# Side-chain replacements in a minibinder against the cyclin crs1

The target was the N-terminal cyclin domain of crs1, a meiosis-specific cyclin from Schizosaccharomyces pombe. The site comprised several helices and adjoining loops, against which a 64-residue minibinder laid four β-strands.

Target sequence: IIEQEKKGLTKISPSILNQNIAYKEKRQQLFSVLYEETVGYVSMDTLCIAISLLDRCFTVKPTIPTTSFKIYAIGCLFIAFKLTSDYSVAKKSFCENLAPSLSTKNLEKYEKIVLALLNFDIY

Starting binder sequence: MNFKVFKINYGKYEFLAIYNEDTKRILFYERDLKDGTISPLASLNRKVDSRKEVLKLIKKIVKQ

On the target, Ile49, Leu83, Leu115, Phe120, Ile122 and Tyr123 formed a largely hydrophobic surface, accompanied by the polar Lys82, Asp86, Glu111 and Asn119. All structures and effects on binding described here came from computation, not experiment. Each round applied one or more replacements to the incumbent, the best design up to that point.

Round 1. The K7R variant's affinity was estimated to be close to that of the starting design, which remained the incumbent. Lys7, on the binder's first strand, had only grazed target Asn119, Phe120 and Asp121. Arginine hydrogen-bonded to the Asn119 backbone and reached target Ile2 and Gln4, but losses elsewhere, including the contact of binder Glu14 with Phe120, may have offset these gains.

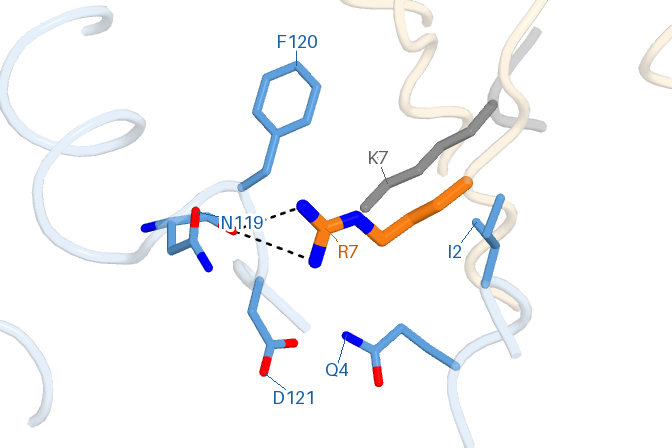
K7R, with the old side chain in gray, the new one in orange, and target Ile2, Gln4, Asn119, Phe120 and Asp121 in blue. Here and below, any dashes link polar atoms that lie close in one sampled model; the text goes by what most predictions agree on, which may be fewer bonds.

Round 2. L27W was predicted to be highly detrimental to binding and was discarded. Leu27, on the binder's third strand, had rested against target Lys82 and Leu83. The tryptophan variant could not be placed reliably, so a lack of room for the large indole ring was only a plausible explanation.

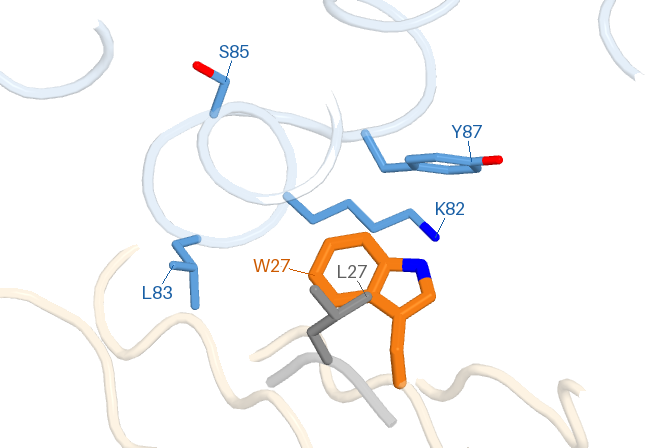
L27W with target Lys82, Leu83, Ser85 and Tyr87.

Round 3. The computed effect of T23K on binding was an improvement, and the variant became the incumbent. Thr23, in a binder loop, had made no persistent contact, and lysine merely brushed target Thr84, while binder Asn45 lost its hydrogen bond to target Asp86. These contacts did not explain the gain, although a positive charge near the acidic Asp86 may have helped.

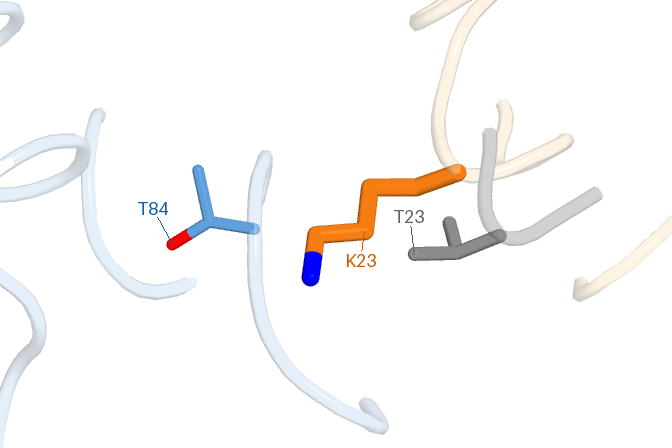
T23K beside target Thr84.

Round 4. After I38V, the binder was predicted to hold the target more loosely than the incumbent did, so isoleucine stayed. Ile38, on the binder's fourth strand, had covered target Leu115, Ala116 and Phe120. Valine, one carbon smaller, no longer reached Ala116, which suggested that it filled this hydrophobic patch less completely.

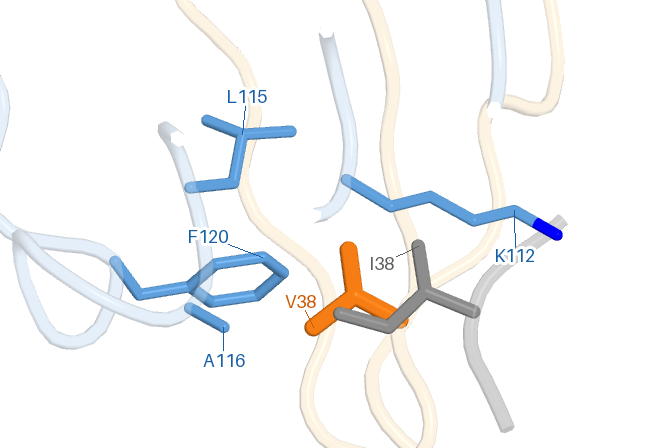
I38V with target Lys112, Leu115, Ala116 and Phe120.

Round 5. Given K7R, now on the T23K background, the variant was expected to surpass the incumbent slightly in binding, and it was adopted. Binder position 7 exchanged a salt bridge with target Asp121 for a hydrogen bond to the target's Asn119 backbone and packing against its Phe120. Arginine's flat, hydrogen-donating guanidinium group suits both roles, but the neutral result in round 1 suggested a marginal benefit that depended on context.

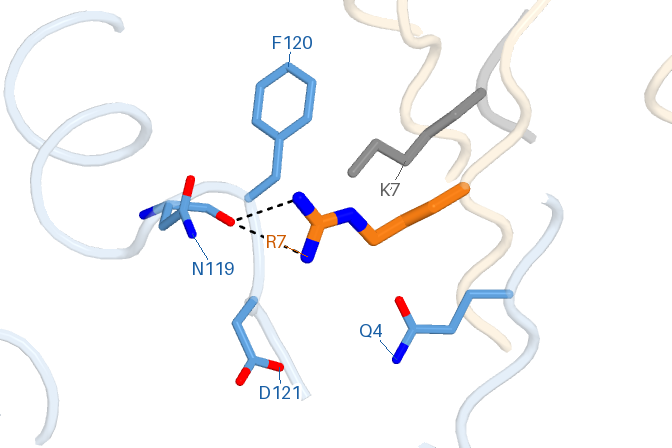
K7R with target Gln4, Asn119, Phe120 and Asp121.

Round 6. The affinity of V5S + I18L + S43T was estimated to be higher than the incumbent's, and all three replacements were carried forward. On the binder's first strand, Ser5 kept valine's contact with target Tyr123 and added a hydrogen bond to its backbone. On the second, Leu18 retained isoleucine's contacts with target Leu83 and Ile122 but not Tyr123, and on the fourth, Thr43 gave up serine's contact with target Tyr87. Binder Lys23 also formed a salt bridge with target Asp86. The new polar interactions may have contributed, but no single replacement could be credited.

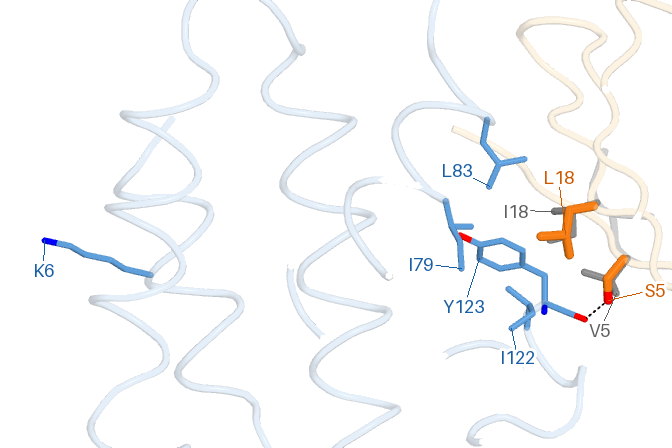
V5S + I18L with target Lys6, Ile79, Leu83, Ile122 and Tyr123.

Round 7. Applied to this binder, L27D was predicted to harm binding severely and was rejected. Aspartate kept neither of leucine's contacts with target Lys82 and Leu83, and formed no lasting salt bridge with the lysine. Together with round 2, this suggested that binder position 27 needed a nonpolar side chain of moderate size.

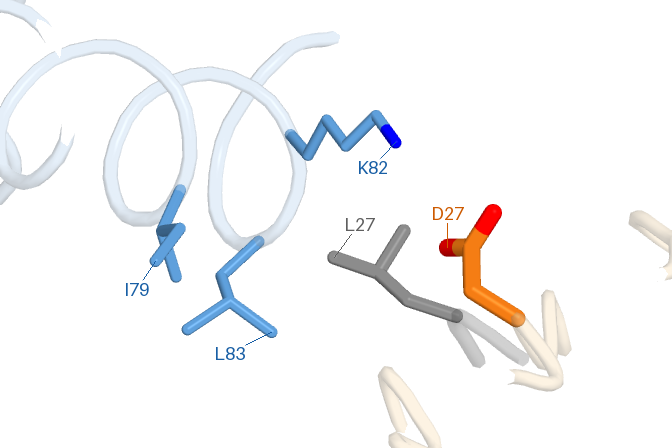
L27D with target Ile79, Lys82 and Leu83.

Round 8. The modelled effect of R7L, judged against the incumbent, was a reduction in binding, and arginine was retained. Binder Arg7 had engaged the backbone of target Asn119 and lain against Phe120, whereas leucine touched target Glu3 instead. A leucine side chain cannot donate a hydrogen bond, which may have freed the first strand from this target loop. Binder Phe3 also lost target Leu83 and Tyr123.

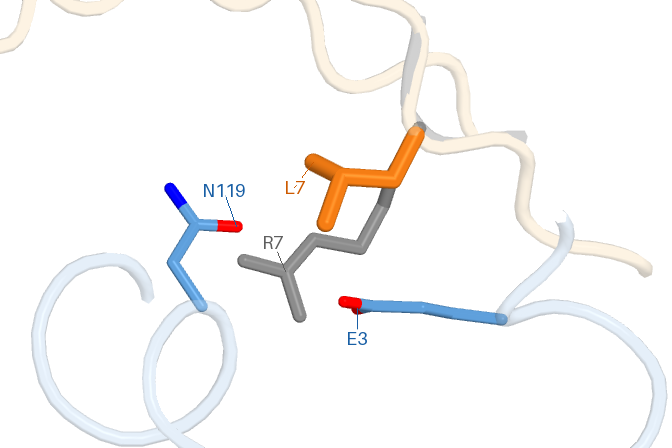
R7L with target Glu3 and Asn119, the old binder superimposed on the new pose.

Round 9. After F3V + R7T + E14F, the binder was predicted to grip the target far more loosely, and the set was dropped. Binder Val3 kept phenylalanine's contacts with target Ile49 and Leu83 and gained a backbone hydrogen bond to Arg56, but lost Tyr123. Binder Thr7 met target Ile122 instead of Asn119 and Phe120, and Phe14, replacing a glutamate that had lain against Phe120, scarcely reached Asn119. The whole binder shifted, and the loss could not be assigned to one replacement.

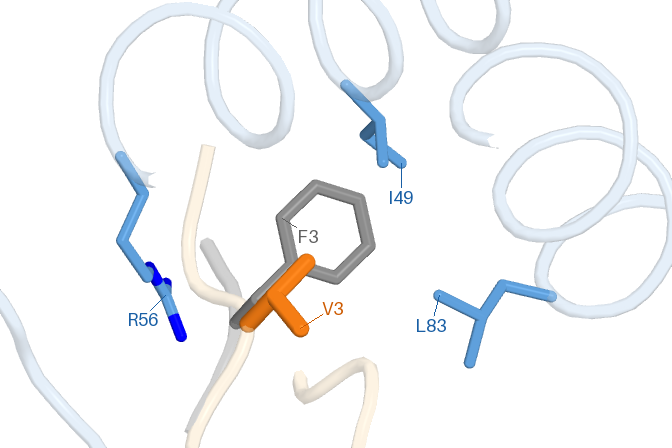
F3V with target Ile49, Arg56 and Leu83, the old binder superimposed on the new pose.

Round 10. With I38Q, the variant was expected to fall far short of the incumbent in binding and was set aside. The incumbent's Ile38 contacted target Lys112, Leu115, Ala116 and Phe120. Glutamine kept Leu115 and Phe120 and hydrogen-bonded to the latter's backbone, but that bond apparently did not repay the reduced packing or the cost of placing an amide on a nonpolar patch.

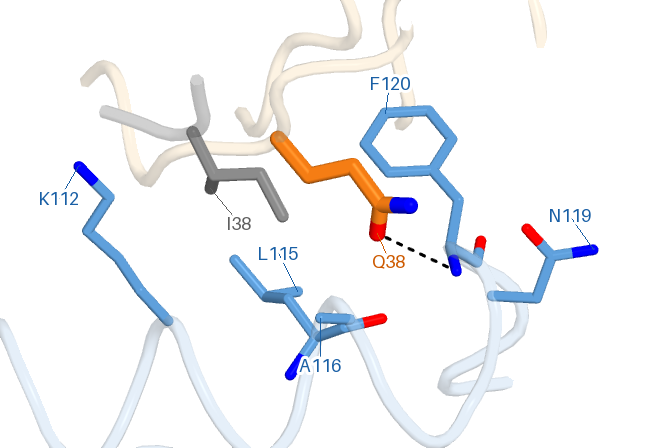
I38Q with target Lys112, Leu115, Ala116, Asn119 and Phe120.

Round 11. The I38Y variant's affinity was estimated to be much lower than that of the incumbent, which stood. Of isoleucine's target partners, tyrosine retained only Leu115, while adding a hydrogen bond to Asn119. Binder Phe3 and Ser5 also lost interactions with target Tyr123, suggesting that accommodating the ring disturbed other parts of the interface.

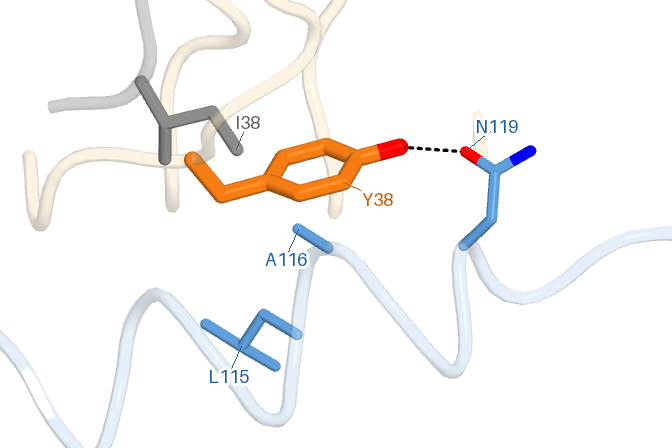
I38Y with target Leu115, Ala116 and Asn119, the old binder overlaid on the new pose.

Round 12. M1W was predicted to be neutral for binding and was not adopted. At the binder's N-terminus, Met1 had touched target Thr84, and tryptophan extended this contact to target Asp45 and Ile49. The added surface brought no evident benefit, perhaps because a chain end is too mobile to anchor it.

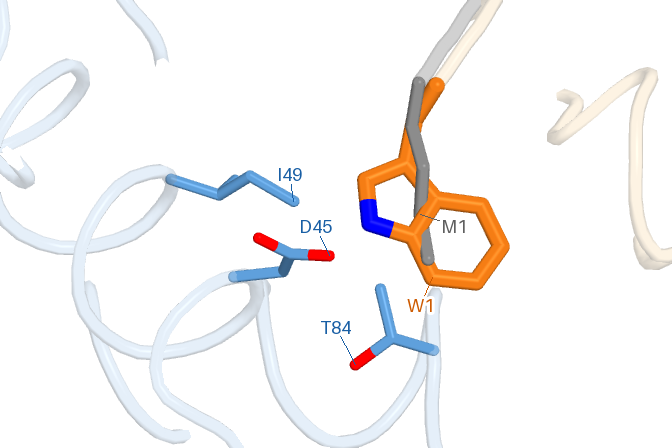
M1W with target Asp45, Ile49 and Thr84.

Round 13. The computed effect of I38W was a reduction in binding, and the incumbent was kept. Like tyrosine, tryptophan contacted target Leu115 and hydrogen-bonded to Asn119, but lacked isoleucine's packing against Lys112, Ala116 and Phe120. A broad ring again seemed to fit less well than a branched aliphatic chain, although the contacts did not explain why the penalty was smaller than tyrosine's.

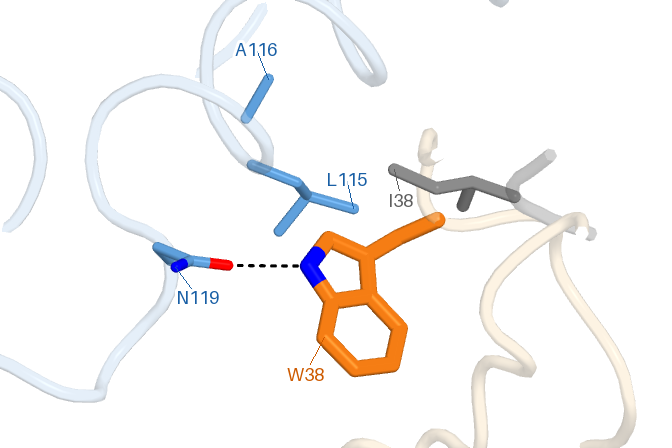
I38W with target Leu115, Ala116 and Asn119, the old binder overlaid on the new pose.

Round 14. After R31Y, the binder's modelled hold on the target was far weaker, and the replacement was rejected. Arg31, on the binder's third strand, had hydrogen-bonded to target Asn119 and leaned on Phe120. Tyrosine found no stable partner and the binder changed position, possibly because a rigid ring could not reproduce arginine's flexible reach.

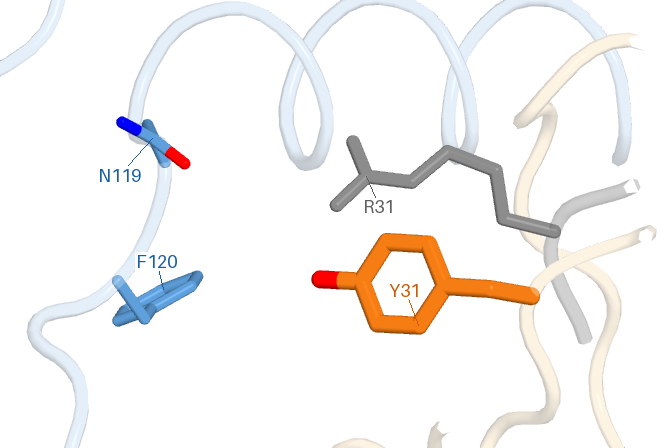
R31Y beside target Asn119 and Phe120.

Round 15. Given L18V, the variant was expected to fall short of the incumbent in binding, so leucine stayed. Both side chains contacted target Leu83 and Ile122, but the shorter valine may have filled the space less snugly. Hydrogen bonds also rearranged elsewhere: binder Arg7 moved from the backbone of target Asn119 to that of Phe120, and binder Tyr29 lost its bond to target Lys82.

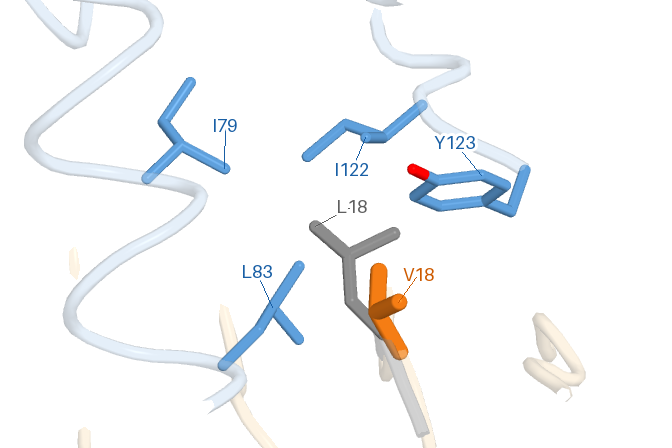
L18V with target Ile79, Leu83, Ile122 and Tyr123.

Round 16. The I38E variant's affinity was estimated to be far below the incumbent's, and it was discarded. Of the target residues that isoleucine had covered, glutamate kept only Leu115, and the binder settled into a different pose. The cost of stripping water from a carboxylate on a hydrophobic patch was a likely cause.

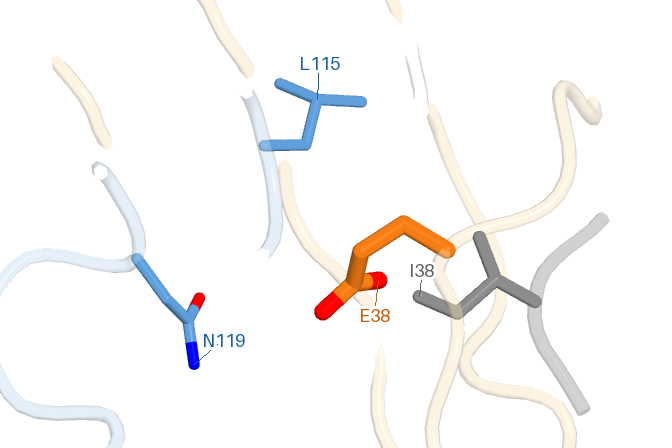
I38E with target Leu115 and Asn119, the old binder superimposed on the new pose.

Round 17. E14V was predicted to be strongly detrimental to binding and was not kept. Glu14, on the binder's second strand, had lain against target Phe120, which valine hardly reached, and the first strand lost interactions with target Tyr123. Greater hydrophobicity apparently did not make up for the loss of glutamate's length or charge.

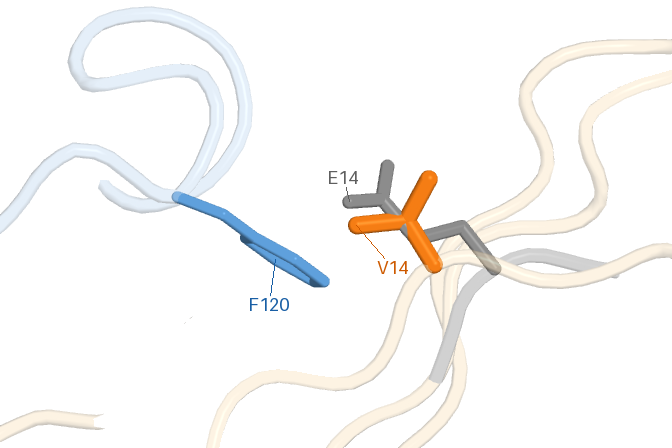
E14V beside target Phe120.

Round 18. The predicted effect of P40R was a large reduction in binding, and proline was retained. Pro40, on the binder's fourth strand, had sat against target Glu108. Arginine hydrogen-bonded to target Tyr87 but brought its positive charge close to target Lys82 and Lys91, making repulsion a likely contributor. The salt bridge between binder Lys23 and target Asp86 was also lost.

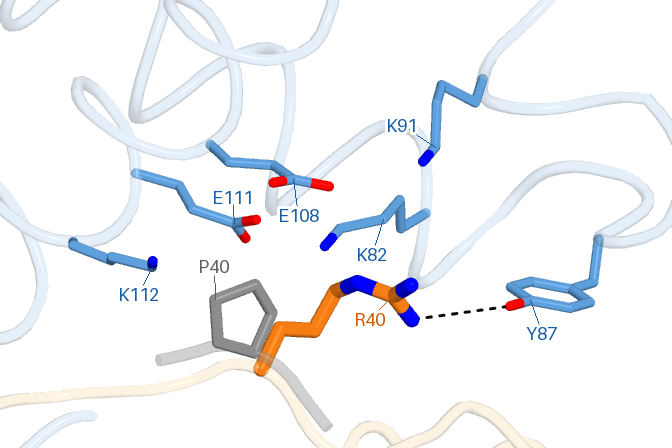
P40R with target Lys82, Tyr87, Lys91, Glu108, Glu111 and Lys112.

The best design overall was the one from round 6, carrying V5S + K7R + I18L + T23K + S43T. It was predicted to bind far better than the starting design, and its interface was modelled with confidence.

Final binder sequence: MNFKSFRINYGKYEFLALYNEDKKRILFYERDLKDGTISPLATLNRKVDSRKEVLKLIKKIVKQ

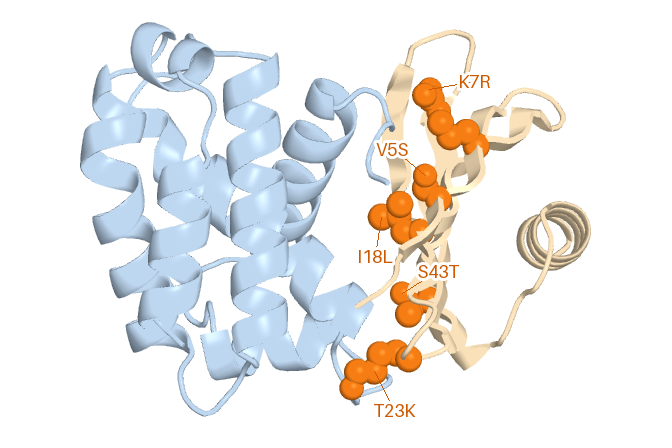
The final complex, with the target in pale blue, the binder in pale orange, and side chains that differ from the start as orange spheres.

The predictions favored a binder with medium-sized aliphatic side chains over the target's hydrophobic surface: Leu18 and Leu27 around target Leu83, and Ile38 across target Leu115, Ala116 and Phe120. At binder position 38, the smaller, aromatic, polar and acidic alternatives all fared worse. Around target Asn119 and Phe120, the models preferred the binder's long, flexible Arg7, Glu14 and Arg31, with the arginines combining packing and hydrogen bonding. They also favored binder Lys23 near target Asp86. Binder Ser5 bonded to the target's Tyr123 backbone, and binder Phe3 and Tyr29 supplied aromatic packing, although none of these three was tested alone.

The predictions argued against bulky rings or acidic groups at binder positions 27 and 38, valine at 14, 18 or 38, and a long, positively charged side chain at 40, near the target's lysines. A new hydrogen bond was generally not favored when it came at the expense of established hydrophobic packing.